We begin with a nanobody modelled against an endonuclease domain-containing protein from Bacteroidota, resting its three CDR loops and part of its framework on a mostly helical surface. Every structure and effect here comes from a prediction, and no binding has been measured.

The target, possibly a single domain of the protein: MNRENQIKNLDYLKERRRNLRKRLTPAEASLWSILKNRQAFGLKFRRQASIENYIVDFYCPKYKIVIELDGEPHFTEDQVNKDRLRDKRFQELGHKVLRYENLHVFDHPDFIFDDIKKIITSP

The starting nanobody: QVQLQESGGGLVQAGGSLRLSCVASGRTSDIYPMVWFRQAPGKERKFVAAINGDYTEYAESVKGRFTISRDNAKNTVHLQMNSLKPEDTAVYYCHSIDYDSGEAYWGKGTQVTVSS

Co-folded model of the target and the binder:
């Protein structure tokens, strides 16, 4: 790979990251600010982690904790069923799925930490 | 480092309008999520509205009355508050999150007082 192609690839990655930042919800950014750098009980969380063909908002590999943020309530039967099937698949793979509306991140992040604590302290 | 400064607060009668502004400085070329919170005396800080790019979100108590918008050329976020009620009385804080670093920044707040 020559140097000119390397520079073009770096510029593409910078623009891609800028575009991804524009699409993040403020709740996702807020939750990351309090999970990053092992701030939640010393646990490592990853953003936008892949589990099979799904991408989850946040993931802790050590305890297989999946955290999903829902920007809108979904009341259609189809969407509720898809979420249930997705959550069931994660549970079959041994993951603990935590799902919150954005309001919880903004107003009550302590509930999220309490739920994480229950998982890591369960026998 | 990012510094946030709110302005536009004041005293207004119920039914009136105010426009709050939050100016970000320090790292002005990047786009970050911006959030308004408010805190009434003796109460917990509560979410009001948020914006990132084209995404906006509002607390249920302000939907239809408040509008958040962003002027990226001036690194300024506005909160247009219409049909104000006495329960909107609070100190309003603007908040920014650098998602890449995870750093969070707060303004000093601006007082909004809505008289009946």
């Amino acid at each position: 790979m020559n140097r000119e192609n390397q520079i073009k690839n770096l510029d593409y990655l910078k623009e891609r990251r800028r575009n991804l930042r524009k699409r993040l919800t403020p709740a996702e950014a807020s939750l990351w600010s309090i999970l990053k750098n092992r701030q939640a009980f010393g646990l490592k969380f990853r953003r936008q982690a892949s589990i099979e063909n799904y991408i989850v908002d946040f993931y802790c590999p050590k305890y297989k904790i999946v955290i999903e943020l829902d920007g809108e309530p979904h009341f259609t039967e189809d969407q509720v069923n898809k979420d249930r099937l997705r959550d069931k698949r994660f549970q079959e793979l041994g993951h603990k799925v935590l799902r919150y509306e954005n309001l919880h991140v903004f107003d009550h992040p302590d509930f999220i930490f309490d739920d994480i604590k229950k998982i890591i302290t369960s026998p | 480092q990012v510094q946030l400064q709110e302005s536009g607060g004041g005293l207004v009668q119920a039914g009136g309008s105010l426009r709050l502004s939050c100016v970000a400085s320090g790292r002005t070329s990047d786009i970050y999520p911006m959030v308004w919170f408010r805190q009434a005396p003796g109460k917990e800080r509560k979410f009001v509205a948020a914006i990132n790019g084209d995404y906006t979100e509002y607390a249920e108590s302000v939907k239809g009355r408040f509008t958040i918008s962003r002027d990226n050329a001036k690194n300024t976020v506005h909160l247009q508050m219409n049909s104000l009620k006495p329960e909107d009385t609070a100190v309003y804080y603007c908040h920014s999150i650098d998602y890449d670093s995870g750093e969070a920044y707060w303004g000093k707040g601006t007082q909004v007082t809505v008289s009946s």

Numbering runs sequentially along each chain, without an antibody scheme. CDR1 meets the target's basic R18, R21 and K22, CDR2 covers its P26, and CDR3 reaches its W32. The binder's V35, F37 and F47 gather around target F106. Each design is compared with the best so far, the incumbent.

Our first replacement is G102E, at a CDR3 glycine that grazes target W32, S33 and K36. Predicted binding is sharply reduced, and the nanobody cannot be placed reliably. There may be too little room for a side chain, or the loop may need glycine's flexibility.

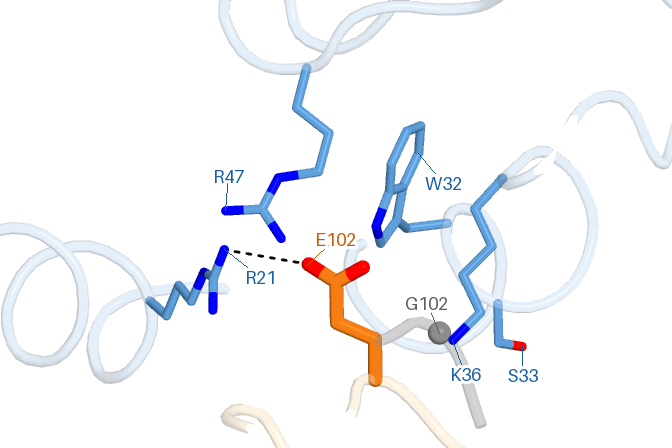
G102E near target W32, S33 and K36, with the old residue gray, the new one orange and the target's residues blue. Dashes in these pictures mark polar contacts in a single prediction; some don't hold up in repeat predictions, and the text doesn't count them.

Next comes G53D+Y55G+D100E. In CDR2, G53 skims target K22, while Y55 lies against T25 and P26 and hydrogen-bonds to N102; in CDR3, D100 brushes target R21 and R47. The result is a large reduction in predicted binding, with no dependable pose. Losing the ring could matter, but the three effects cannot be separated.

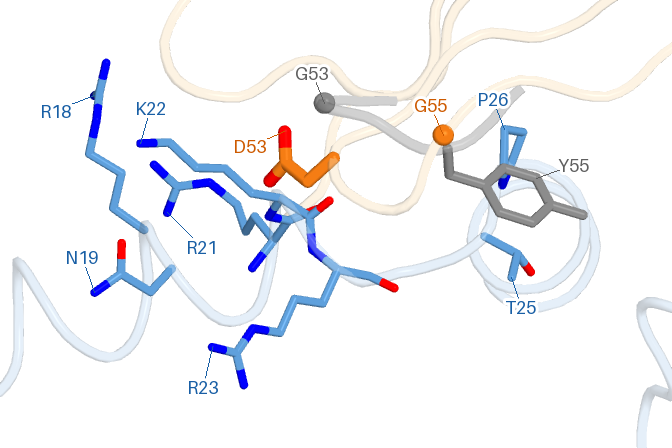
Y55G and G53D laid onto the incumbent's pose, near target K22, T25 and P26.

N52M+E57Q+D100M changes D100 again, along with two CDR2 residues. N52 hydrogen-bonds to the target backbone at R21 and L24 and touches P26, and E57 bonds to target N102. Predicted binding is greatly reduced and the placement is uncertain, perhaps because so much polar chemistry changes at once.

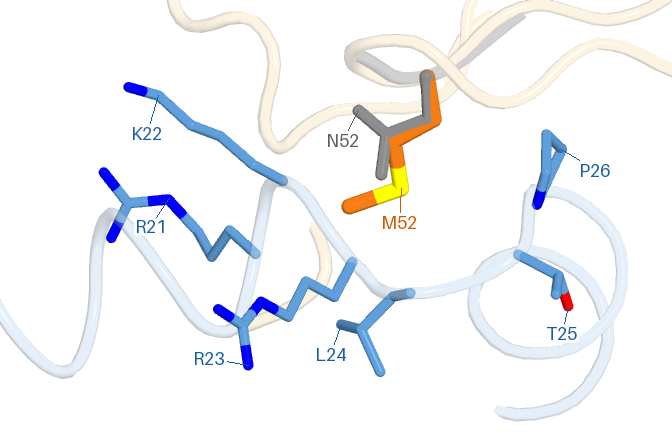
N52M laid onto the incumbent's pose, near target R21, L24 and P26.

Y99N replaces a CDR3 tyrosine that nestles among target L24, E28, A29, W32 and R47, its backbone bonding to R47. We see a steep reduction in predicted binding. No trustworthy complex emerges, but asparagine is probably too small and polar to stand in for the ring.

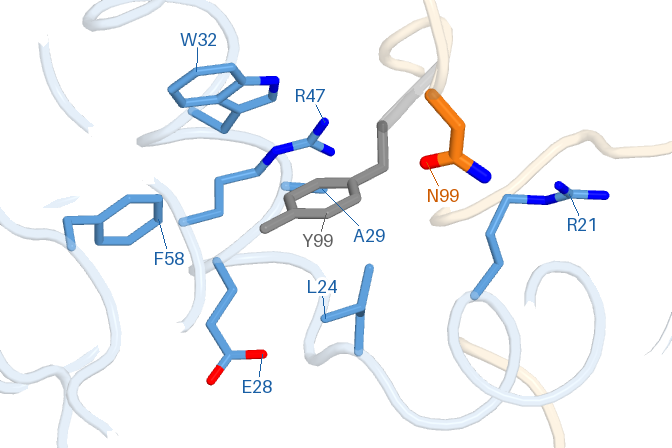
Y99N laid onto the incumbent's pose, among target L24, A29, W32 and R47.

Now take N52D alone, turning the amide that bonds to the target backbone into an acid. Predicted binding is heavily reduced, leaving no contacts we can read. Aspartate has no side-chain hydrogen to donate, and its charge may sit poorly beside backbone carbonyls.

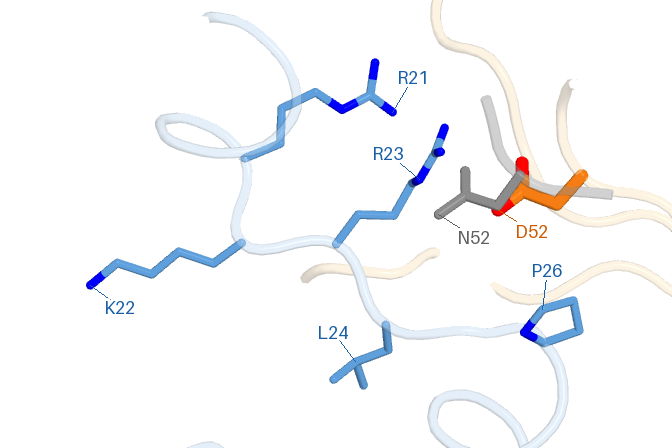
N52D beside target R21, L24 and P26.

A50M lengthens a small CDR2 residue that rests on target P26. This strongly reduces predicted binding, and the pose becomes unreliable. Crowding is a plausible cause, since methionine needs much more space than alanine.

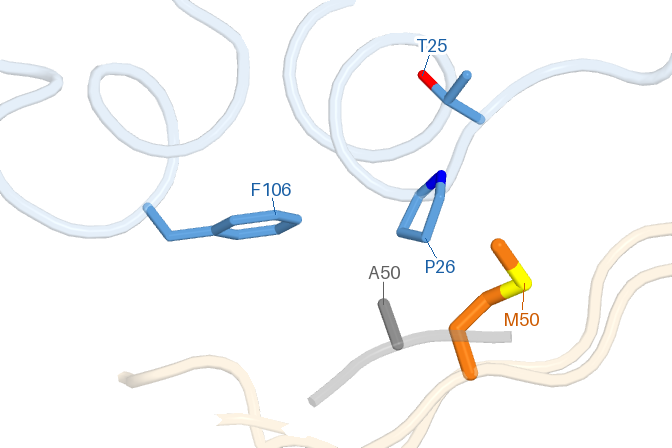
A50M near target T25, P26 and F106.

With D100T, we change only the aspartate at the fringe of target R21 and R47. Predicted binding is greatly reduced, with no settled arrangement. Such faint contacts hardly explain this, though the charge or the shape of the loop may matter.

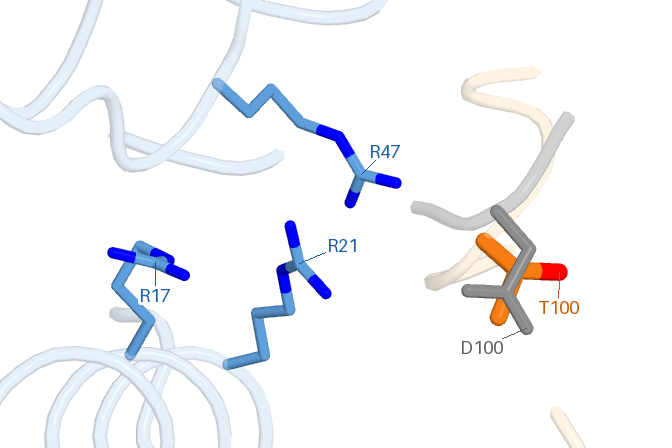
D100T near target R17, R21 and R47.

Y99D puts an acid where the tyrosine meets target L24, A29 and W32. The reduction in predicted binding is large, and the complex is unresolved. Even with arginines nearby, a short charged group seems a poor match for this nonpolar patch.

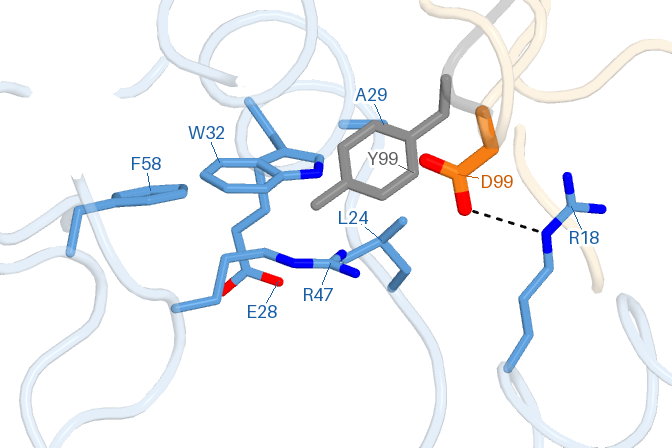
Y99D among target L24, E28, W32 and R47.

Y99R offers the same patch a long, positive side chain in place of the ring. Here too predicted binding is far reduced, without a credible pose. Asparagine, aspartate and arginine all fare badly, which suggests a need for hydrophobic or aromatic bulk.

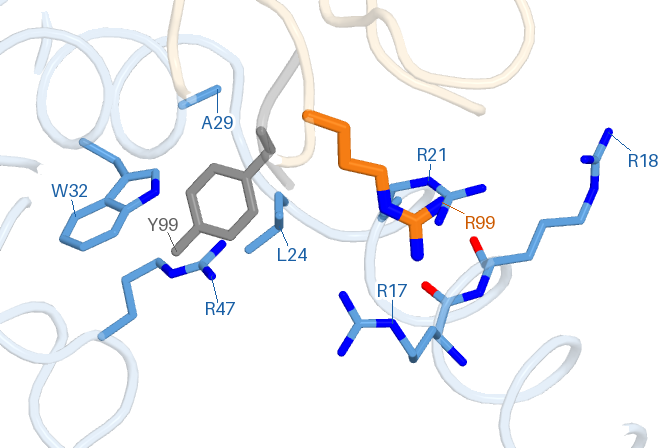
Y99R laid onto the incumbent's pose, near target R21, W32 and R47.

N52Q adds one carbon to the amide that bonds to the backbone of target R21 and L24. Predicted binding is essentially unchanged, so the incumbent stays. Glutamine still touches target P26 but loses those bonds, so they appear dispensable. Set beside N52D, this suggests that staying neutral matters more.

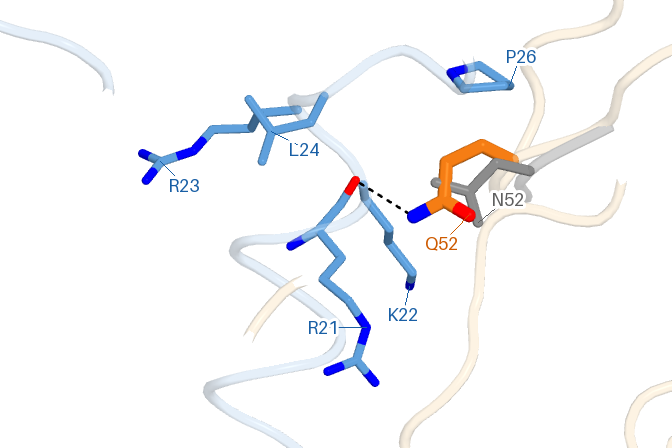
N52Q beside target R21, L24 and P26.

S29D+Y55W+Y99R alters a CDR1 serine whose backbone bonds to target R18, the tyrosine over target T25 and P26, and the tyrosine beside target W32. Predicted binding is severely reduced, and no pose is convincing. Y99R was damaging alone and could be enough, so we learn little about its companions.

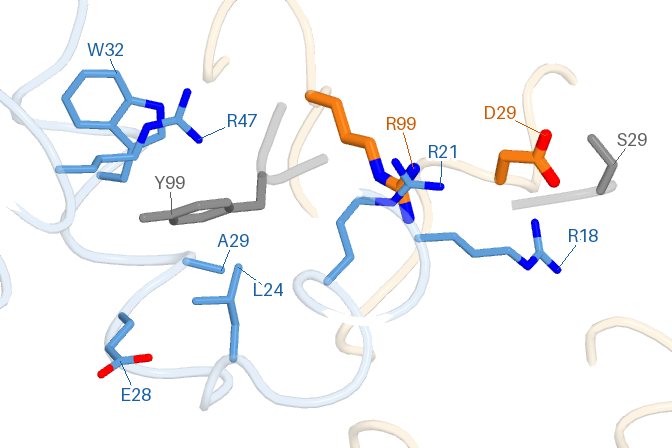
Y99R and S29D laid onto the incumbent's pose, near target R18, R21 and W32.

In D30E+D100S+S101D, the outgoing D30 of CDR1 forms salt bridges with target R18 and R21, D100 grazes target R21 and R47, and the backbone of S101 bonds to target K36. Together the replacements greatly reduce predicted binding and leave the placement doubtful. Losing D100 is one suspect, given D100T, but it is not isolated here.

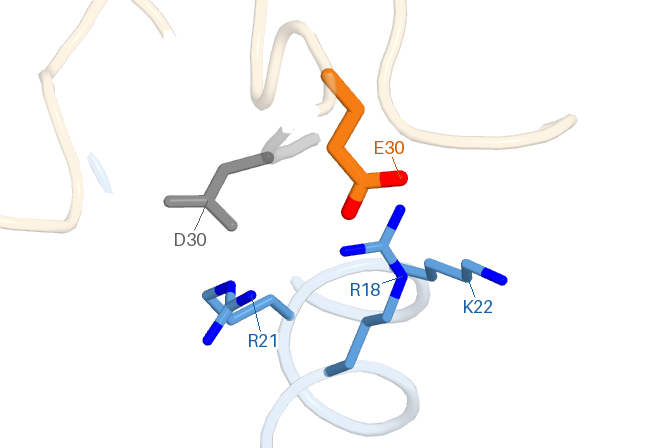
D30E laid onto the incumbent's pose, near target R18, R21 and K22.

P33V+A50L+I97F changes one residue in each CDR. P33 sits against target P26 and A29, A50 against P26, and I97 against A29 and S30. Predicted binding comes out much reduced, with no reliable complex. The added bulk may overfill a close-fitting surface, although we cannot assign that to one residue.

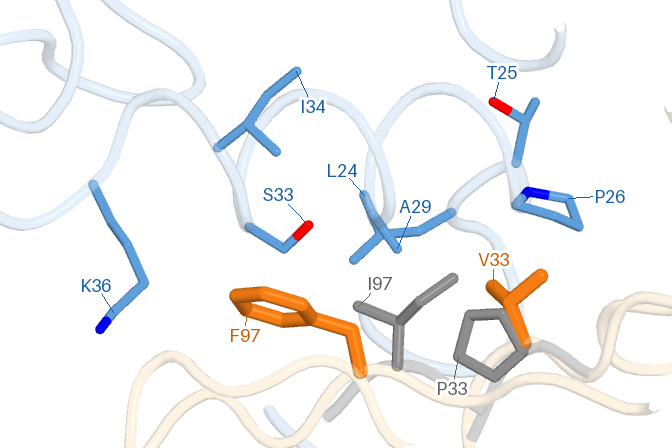
I97F and P33V laid onto the incumbent's pose, near target P26, A29 and S33.

Y55L puts leucine in place of the ring that covers target T25 and P26 and bonds to N102. Predicted binding is improved, and this design becomes the incumbent. Leucine keeps only the T25 contact, while target S30 now packs against binder P33 instead of I97. Contacts alone do not explain the gain; a smaller hydrophobic group may let the nanobody settle more comfortably.

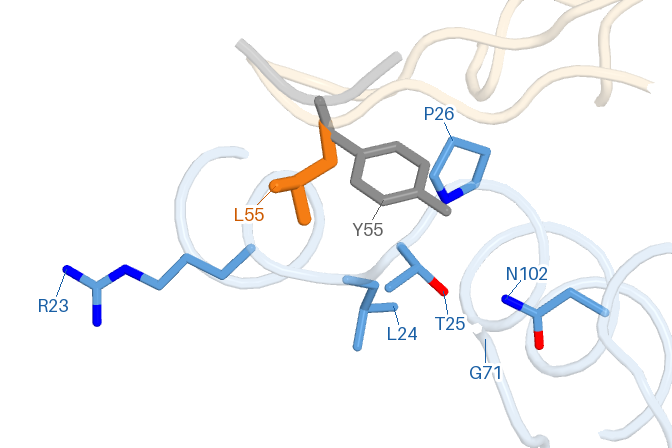
Y55L near target T25, P26 and N102.

On that background, I97L rearranges a CDR3 side chain that now only skims target S30, S33 and I34. It improves predicted binding and is carried forward. Leucine rests against target S30 and S33, and the backbone of binder D100 gains a hydrogen bond to target Q39. Moving the branch outward probably helps the side chain reach the helix.

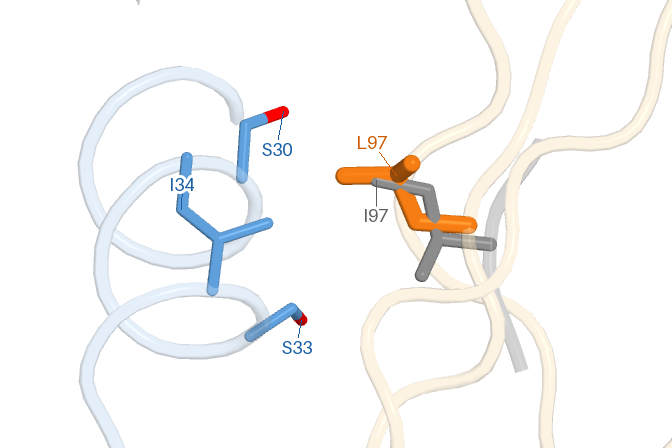
I97L beside target S30, S33 and I34.

D30N+Y32D+Y99F changes three neighbours of target R21. In the incumbent, D30 forms a salt bridge with it and CDR1's Y32 leans on it. Y99 touches it along with target L24 and W32, and bonds through its backbone to target S33. Predicted binding is improved, and all three replacements join the incumbent. The salt bridge now comes from D32, while N30 hydrogen-bonds to the same arginine. F99 keeps the ring's packing, adds target A29 and loses the S33 bond. R21 may be better enclosed, but the credit belongs to the set.

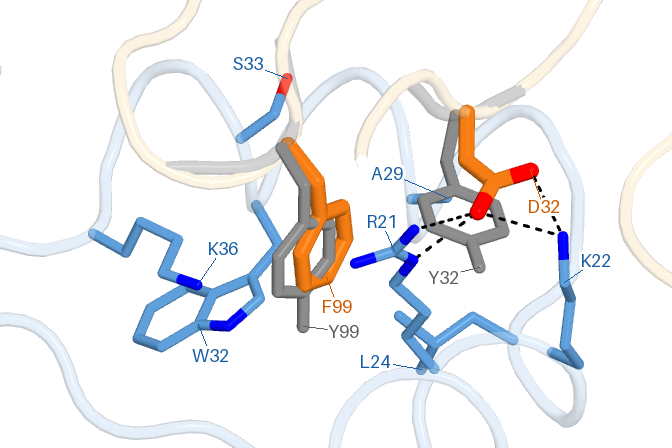
Y99F and Y32D near target R21, L24, A29 and W32.

S29D returns by itself, at a serine whose backbone now bonds to target R21. Predicted binding is about the same, and the serine is retained. Aspartate makes the same bond, presumably because a backbone contact depends little on the side chain.

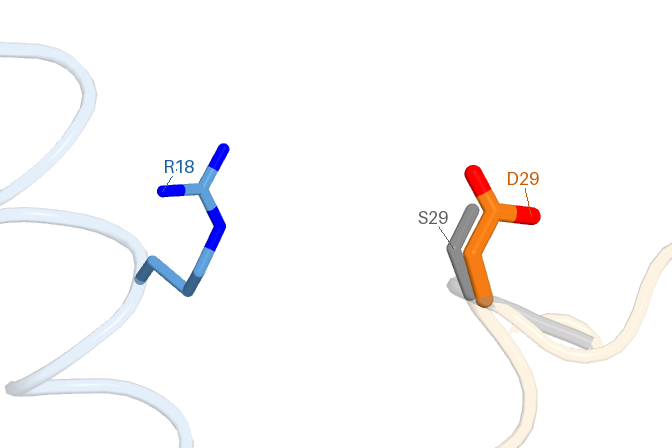
S29D near target R18.

Consider N30L+G53D+E57D. N30 bonds to target R21, G53 lies just within reach of target K22, and E57 touches target P26 while bonding to N102 and the backbone of A27. Predicted binding is sharply reduced. Neither L30 nor D53 holds a lasting contact, and the shorter D57 keeps only the N102 bond. Binder S29 and N52 lose their bonds to target R21, and P33 leaves target P26. New contacts, from L55 to target R23 and from the F99 backbone to target K36, apparently cannot offset the loosened polar network, though no single replacement can be blamed.

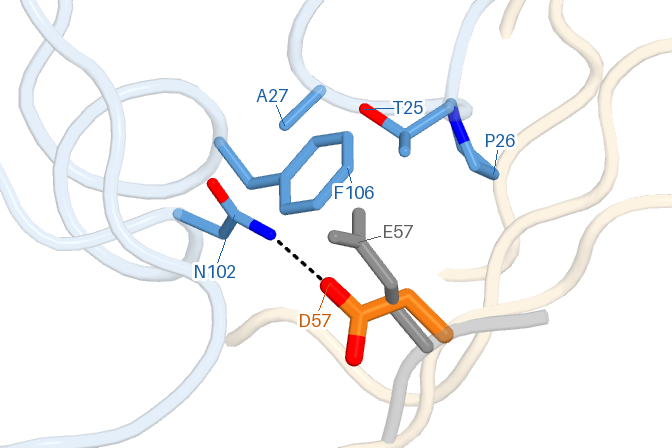
E57D near target P26, A27 and N102.

The best design is therefore D30N+Y32D+Y55L+I97L+Y99F, with a confidently modelled interface and predicted binding greatly improved over the start.

Its sequence: QVQLQESGGGLVQAGGSLRLSCVASGRTSNIDPMVWFRQAPGKERKFVAAINGDLTEYAESVKGRFTISRDNAKNTVHLQMNSLKPEDTAVYYCHSLDFDSGEAYWGKGTQVTVSS

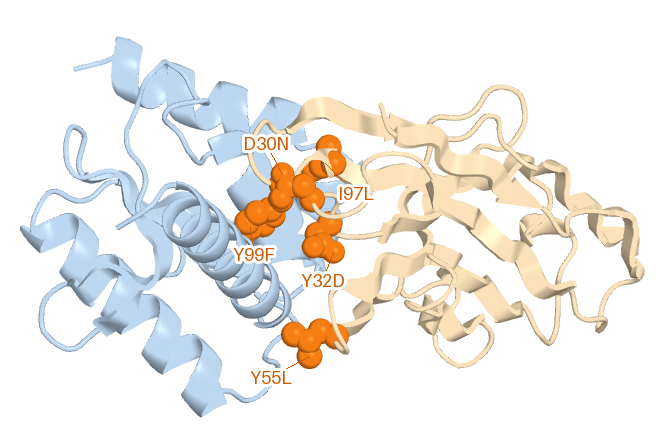
The final complex, with the target pale blue, the binder pale orange and the side chains that differ from the start as orange spheres.

So what does this target want? The predictions favor polar partners around its R21, here the binder's acidic D32, the amide of N30 and the backbone of S29. They favor an aromatic ring at binder position 99 against target L24, A29 and W32, and leucines at 55 and 97 against target T25 and S30. Around target P26, they favor keeping the binder's compact P33 and A50, a neutral amide at 52, and E57 reaching to target N102. Binder V35, F37 and F47 cover target F106, though none of them is varied.

The predictions argue against polar or charged replacements for the ring at binder position 99, an acid at 52, and extra bulk at 50. They also favor leaving the binder's D100 and G102 alone. Both look marginal at first, yet a single replacement at either greatly reduces predicted binding, and in the final model D100 forms a salt bridge with target K36 while G102 bonds backbone to backbone with target S33.